# Side-chain substitutions in a minibinder against a Nonomuraea SCP domain-containing protein

The target is an SCP domain-containing protein from Nonomuraea, possibly a single domain of it: MRRPLGLLAATTALATITAPASPARAVTASASSAAKVGSAQENEVVRLVNVRRAKKKGCRALKHHPQLHRAARGHSTDMAEQGYFAGTSRDGRSLTDRIEEAGFTGGTSFAENIAKGQRTPAQVVQAWMNASSTKPAIMNCRFTFIGVGAVKDSDGAIYWTQTFAAR

The starting design is a helical minibinder of 83 residues: MLEELQAIRNSLIQQLFATHERLEDGKGLSEEDKKRLEKRKQALASAAEAIEKAVIIAENGDESEASLRRIAELVREAQRLLQ

Structure prediction before any mutation:
């Protein structure tokens, strides 16, 4: 017999933690997470990445950059349409080729993570944080910008790309 | 359940970012205040991560007793981190 007892208890206890000082400031800081660069799903990845980065002192919140978003979404589209999973594009373009092609200039370092098959932003961010090969890019405090692309293939699997830049 | 967990996560994330903004504005904060807010920020971030794990379990749709117990453990972990 299933019982949601833990959820009820959690709701009660979490109410006590919603009483920190300064919710008024948050209101004025405006929630105007204003003009979103990508889809809601892509922006949720950015939001969740920034939650992880907030634990590391000195890591700034990454800004979702429209040109990095175009590069990332272009790569996810290419992988989904052409049926491959790799950092190098089918036509041989590197990560930096894709970034330059999207018009992003002035970057001093870059990184990229890809994933396939996770159904939600929470799942893909957790998967990248669980793997030693992908976590370092998320936790690299030198990056200041990110772009995210999420594209379904014809079977419904989502190809995820997150592209980081220091500028 | 999933919606409730998502609402809790979103509330924690909102509080986290509000705390971060207060630290970034900085003016009028004593060093004692900054240390307290930084500890609060760390606790909020860790609690949000615990709830995120619970969200992921709930998203899978598995309502077994084991999954429900794990969700409850993660929610209690978040509560402890914020006390």
């Amino acid at each position: 017999m299933r019982r949601p007892l833990g959820l009820l208890a959690a709701t009660t206890a979490l109410a006590t933690i919603t009483a920190p000082a300064s919710p008024a400031r948050a209101v004025t800081a405006s929630a105007s997470s204003a003009a979103k660069v990508g889809s809601a799903q892509e922006n949720e990845v950015v939001r969740l990445v920034n939650v992880r980065r907030a634990k590391k002192k000195g890591c700034r919140a990454l800004k979702h950059h429209p040109q990095l978003h175009r590069a990332a979404r272009g790569h996810s589209t290419d992988m989904a349409e052409q049926g491959y999973f790799a950092g190098t594009s089918r036509d041989g373009r590197s990560l930096t080729d894709r970034i330059e092609e999207a018009g992003f200039t002035g970057g001093t370092s870059f990184a990229e993570n890809i994933a396939k098959g996770q159904r939600t932003p929470a799942q893909v961010v957790q998967a990248w944080m669980n793997a030693s090969s992908t976590k370092p890019a998320i936790m690299n405090c030198r990056f200041t910008f990110i772009g995210v692309g999420a594209v379904k293939d014809s079977d419904g699997a989502i190809y995820w790309t997150q592209t980081f830049a220091a500028r | 359940m999933l919606e409730e967990l998502q609402a809790i996560r979103n509330s924690l994330i909102q509080q986290l970012f509000a705390t971060h903004e207060r630290l970034e504005d900085g003016k009028g904060l004593s060093e004692e205040d900054k240390k307290r807010l930084e500890k609060r920020k760390q606790a909020l971030a860790s609690a949000a991560e615990a709830i995120e794990k619970a969200v992921i379990i709930a998203e899978n749709g598995d309502e077994s007793e084991a999954s429900l117990r794990r969700i409850a453990e993660l929610v209690r972990e978040a509560q402890r981190l914020l006390q």

In the starting model, the binder's first two helices lie against a helical stretch of the target from Glu44 to Lys55, where charged side chains surround the nonpolar Leu48, Val51 and Ala54. Helix 2 also reaches target residues between Arg119 and Gln126, while helices 1 and 3 touch the target's N-terminal segment. All structures and binding outcomes here are computed, and none has been measured.

1. Binder Ala45, in helix 2, rests against target Lys55. Would you expect A45E to loosen the binder's hold? Prediction: Yes, it loosens greatly. The variant has no reliable modelled pose, so its contacts cannot be read. A glutamate near a lysine looks attractive, but this spot may only have room for a small side chain.

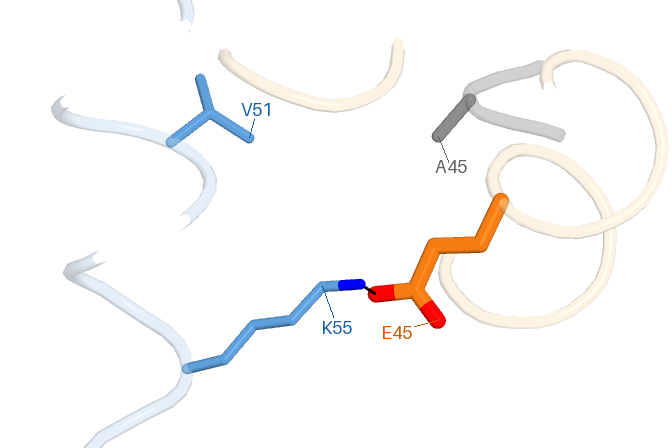
A45E near target Val51 and Lys55, with the old side chain in gray, the new one in orange and target residues in blue. Dashes in these pictures mark polar contacts in a single prediction; only those that persist from model to model count as bonds in the text.

2. Binder Arg22, in helix 1, makes no consistent contact with the target. Is the R22M variant predicted to bind more strongly? Prediction: No, it appears comparable. The methionine reaches target Arg25, but this contact outside the main site seems to add little.

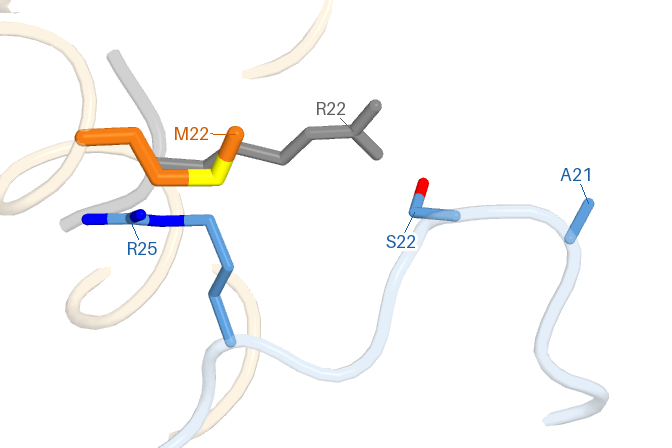
R22M with target Ala21, Ser22 and Arg25.

3. Binder Ala72, in helix 3, also lacks a regular partner. Would one anticipate A72S to bind less well than the running best? Prediction: No, comparable binding is anticipated. The serine finds no partner either, and binder Gln79 loses its packing against target Ala13 at no apparent cost.

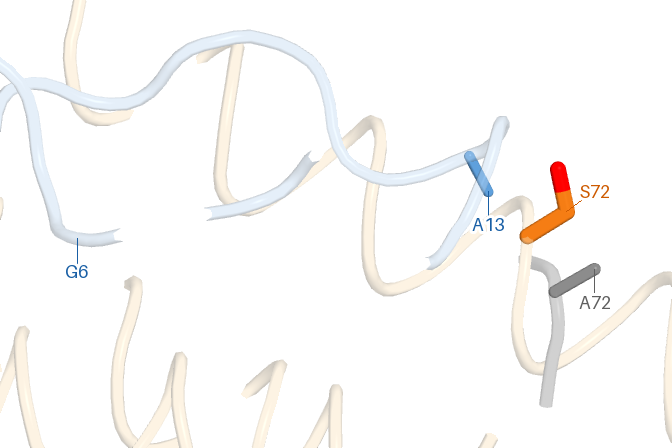
A72S with target Gly6 and Ala13.

4. Binder Leu82, at the end of helix 3, leans on target Ile17. Would you expect L82F to loosen the hold? Prediction: No, the hold is about the same. Phenylalanine meets the same isoleucine, suggesting that either hydrophobic side chain serves.

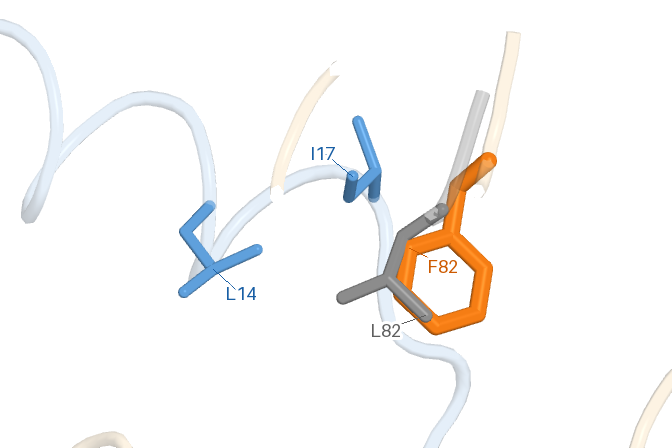
L82F with target Leu14 and Ile17.

5. Binder Gln79, in helix 3, hydrogen-bonds to the backbone of target Ala10 and touches target Ala13. Is Q79F predicted to bind more strongly? Prediction: No, it appears comparable. The ring makes no lasting contact, the pose shifts, and binder Val75 leaves target Ala10. These helix 3 contacts probably contribute little.

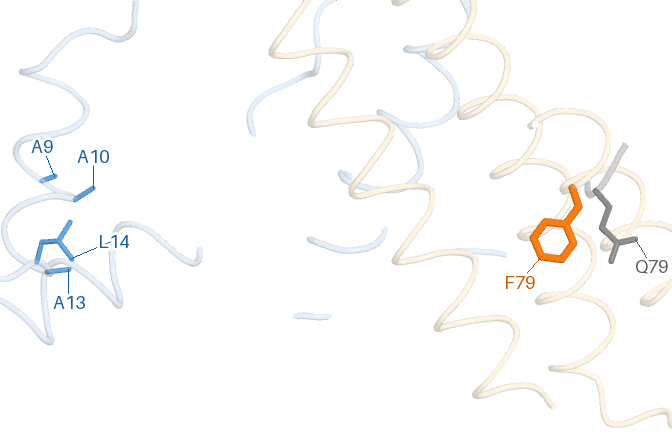
Q79F with target Ala9, Ala10, Ala13 and Leu14.

6. Binder Gln42, in helix 2, lies against target Lys55 and hydrogen-bonds to its backbone. Would one anticipate Q42I to bind less well than the running best? Prediction: No, one would anticipate much better binding. Isoleucine gives up the hydrogen bond but keeps the packing. Lysine has a long hydrocarbon stem beneath its charge, which a nonpolar neighbor may suit better. Q42I becomes the running best.

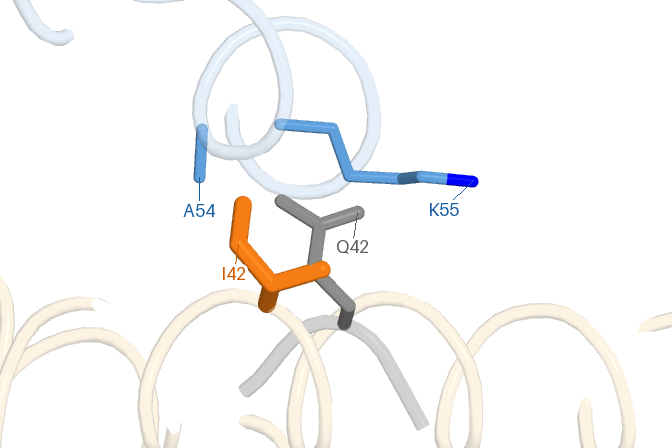
Q42I with target Ala54 and Lys55.

7. Binder Phe17, in helix 1, covers target Arg47, Asn50 and Val51. Would you expect F17E to loosen the hold? Prediction: No, it tightens it. The glutamate forms a salt bridge with target Arg47. Binder His20 now meets target Arg60 and Ala61, binder Lys41 meets target Ala54, and binder Arg9 no longer sits close to the like charge of target Arg47. Together these changes seem to outweigh two losses: binder Asn10's hydrogen bond to target Arg47 and binder Glu49's packing against target Lys55. The running best is now F17E/Q42I.

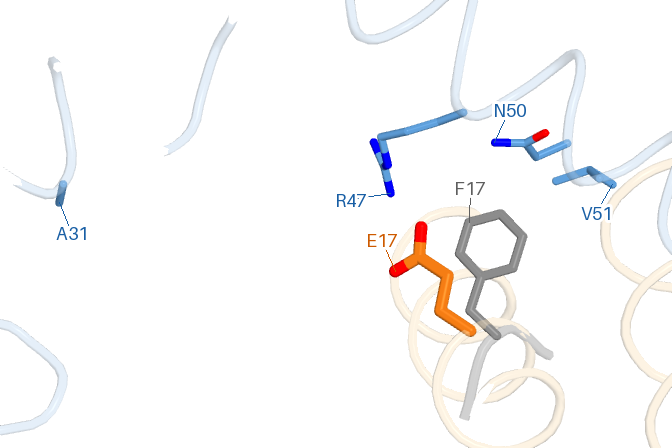
F17E with target Ala31, Arg47, Asn50 and Val51.

8. Binder Glu24, in helix 1, only grazes target Arg60 and Ala61. Is E24Y predicted to bind more strongly? Prediction: No, it appears to bind more weakly. The tyrosine settles against target Arg60, while binder His20 loses its contact there. The new ring may displace a more useful interaction than it supplies.

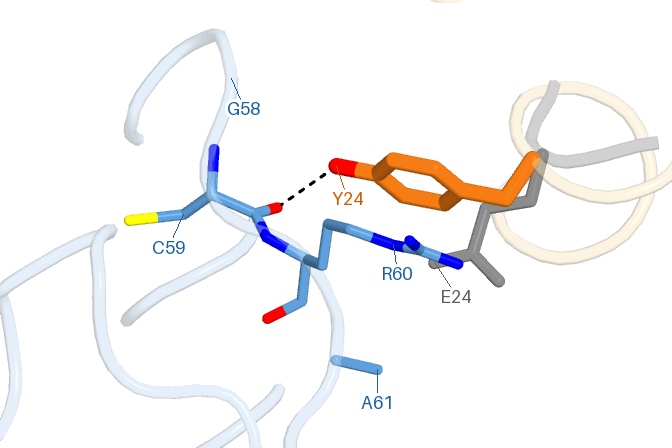
E24Y with target Gly58 through Ala61, the old binder overlaid on the new pose.

9. Binder Leu16, in helix 1, sits on target Val51 and Ala54. Would one anticipate L16M to bind less well than the running best? Prediction: No, comparable binding is anticipated. The pose shifts, but methionine keeps both contacts, probably because it is flexible enough to cover the same nonpolar patch.

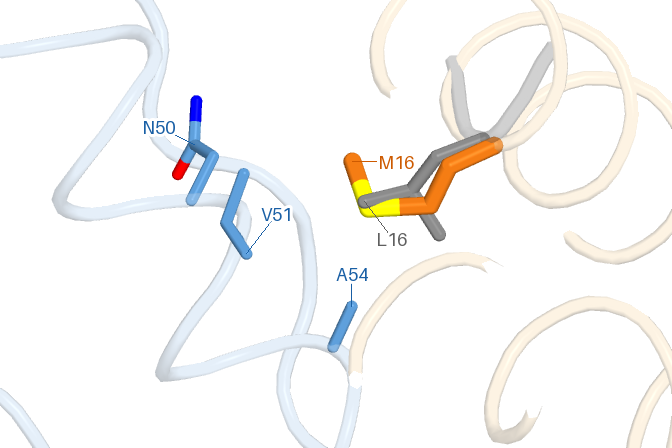
L16M with target Asn50, Val51 and Ala54, the old binder overlaid on the new pose.

10. Binder Asn10, in helix 1, now just brushes target Glu44 and Arg47. Would you expect N10S to loosen the hold? Prediction: No, the hold is essentially unchanged. The serine has no stable contact, and the salt bridge from binder Glu17 to target Arg47 disappears. That bridge alone may therefore not explain the gain in step 7.

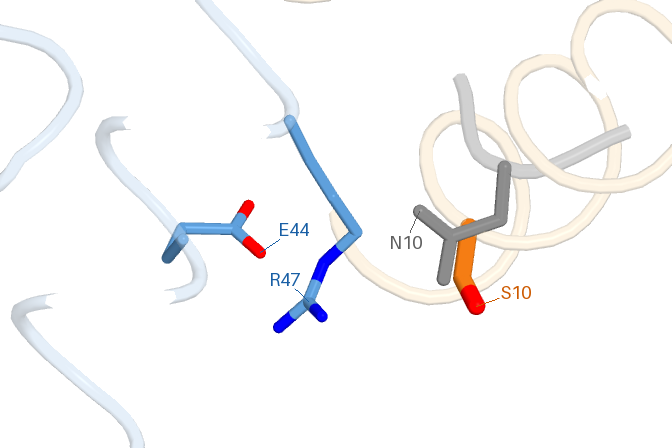
N10S with target Glu44 and Arg47.

11. Binder Arg9, in helix 1, forms a salt bridge with target Glu44. Is R9Y predicted to bind more strongly? Prediction: No, it appears to bind far more weakly. The tyrosine lies against target Leu48 instead, and the pose shifts. Binder Glu52 gains a salt bridge with target Arg52, but binder Ile13, Glu17 and His20 lose their respective interactions with target Val51, Arg47 and Arg60. The original charge pair likely helps keep helix 1 aligned.

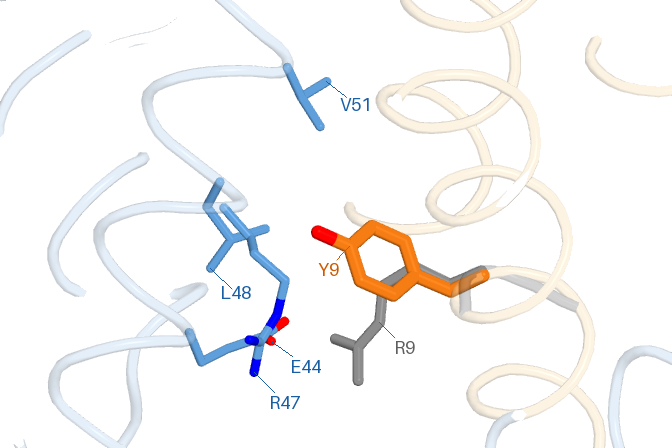
R9Y with target Glu44, Arg47, Leu48 and Val51, the old binder overlaid on the new pose.

12. Binder Gln14, in helix 1, has no persistent contact with the target. Would one anticipate Q14D to bind less well than the running best? Prediction: No, one would anticipate better binding. The aspartate forms a salt bridge with target Arg47. It sits one helical turn from binder Glu17, so the gain plausibly comes from two acids sharing that arginine. Q14D joins the running best.

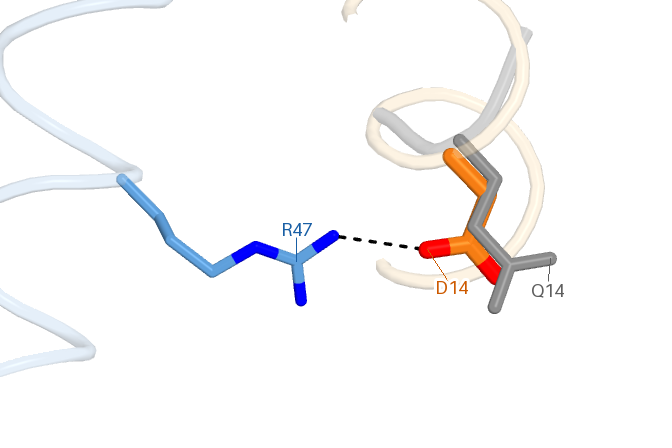
Q14D with target Arg47.

13. Binder Glu49, in helix 2, presses against target Arg52 and forms salt bridges with it and with target Lys55. Would you expect E49Q to loosen the hold? Prediction: Yes, it loosens sharply. No dependable pose emerges for the variant. Glutamine is nearly the same size as glutamate but neutral, which points to the negative charge as the important feature.

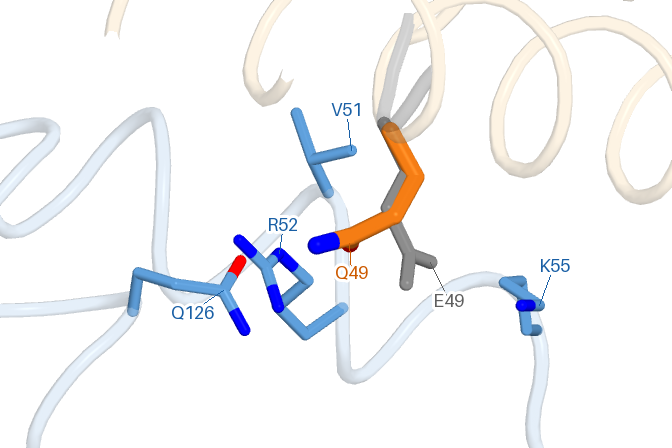
E49Q with target Val51, Arg52, Lys55 and Gln126, the variant overlaid on the earlier design's pose.

14. Binder Lys53, in helix 2, makes only glancing contact with target Gln126. Is K53D predicted to bind more strongly? Prediction: No, it appears comparable. The aspartate's contact is just as faint, so this position seems too peripheral for a charge reversal to matter.

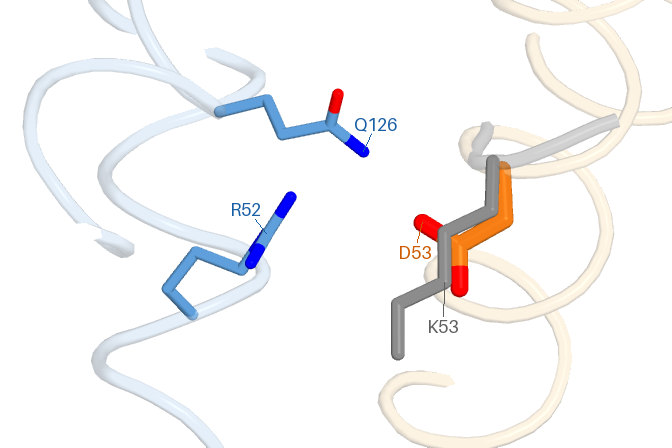
K53D with target Arg52 and Gln126.

15. Binder Lys41, in helix 2, rests on target Ala54. Would one anticipate K41H to bind less well than the running best? Prediction: Yes, much weaker binding is anticipated. Histidine still touches that alanine, but binder Ile42 and Ala45 come away from target Lys55, and binder Glu24 loses a hydrogen bond to the backbone of target Ala61. The shorter, stiffer side chain may keep its neighbors from seating properly.

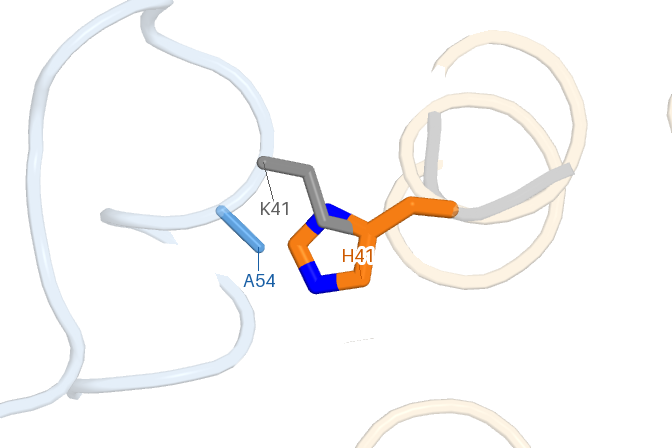
K41H with target Ala54, the old binder overlaid on the new pose.

16. Binder Leu16 still covers target Val51 and Ala54 in the running best. Would you expect L16I to loosen the hold? Prediction: Yes, it loosens. Isoleucine only skims those residues, the pose shifts, and the hydrogen bond from binder Glu24 to target Ala61 is lost. Since methionine is tolerated here, the likely problem is isoleucine's branch next to the backbone, which changes its shape and reach.

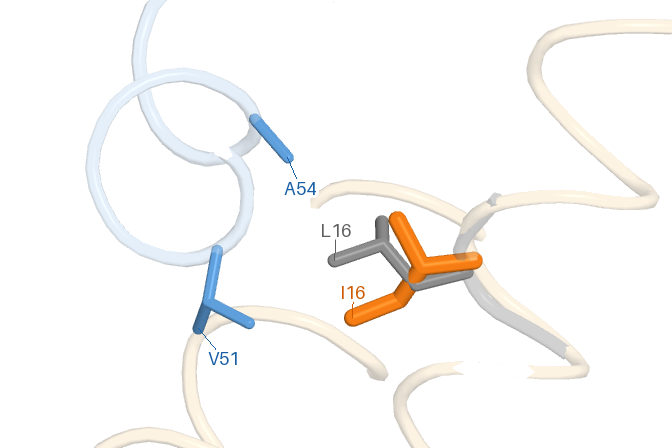
L16I with target Val51 and Ala54, the old binder overlaid on the new pose.

The best design overall is Q14D/F17E/Q42I, which has a confidently modelled interface and is predicted to bind far better than the start: MLEELQAIRNSLIDQLEATHERLEDGKGLSEEDKKRLEKRKIALASAAEAIEKAVIIAENGDESEASLRRIAELVREAQRLLQ

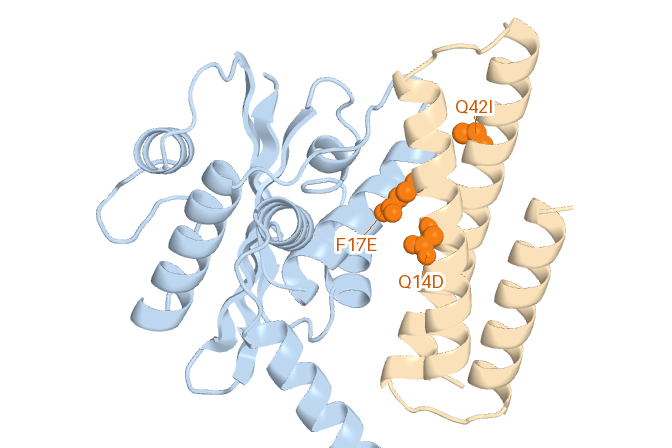
The final complex, with the target in pale blue, the binder in pale orange and side chains that differ from the start as orange spheres.

Against this target, the predictions favor matched charges around a small nonpolar patch. On the binder, that means arginine at position 9 for target Glu44, acids at 14 and 17 for target Arg47, and glutamate at 49 for target Arg52 and Lys55. They also favor close packing: leucine or methionine at 16 over target Val51 and Ala54, lysine at 41 beside target Ala54, and isoleucine at 42 with a small alanine at 45 against target Lys55. Binder Ile13, His20, Ala48, Glu52, Ile56 and Glu59 also line the modelled interface, though no step tests them.

The predictions disfavor removing the binder's charge at 9 or 49, or placing glutamate at 45, histidine at 41, isoleucine at 16 or tyrosine at 24. The substitutions tried at 10, 22 and 53 and in helix 3 make little predicted difference.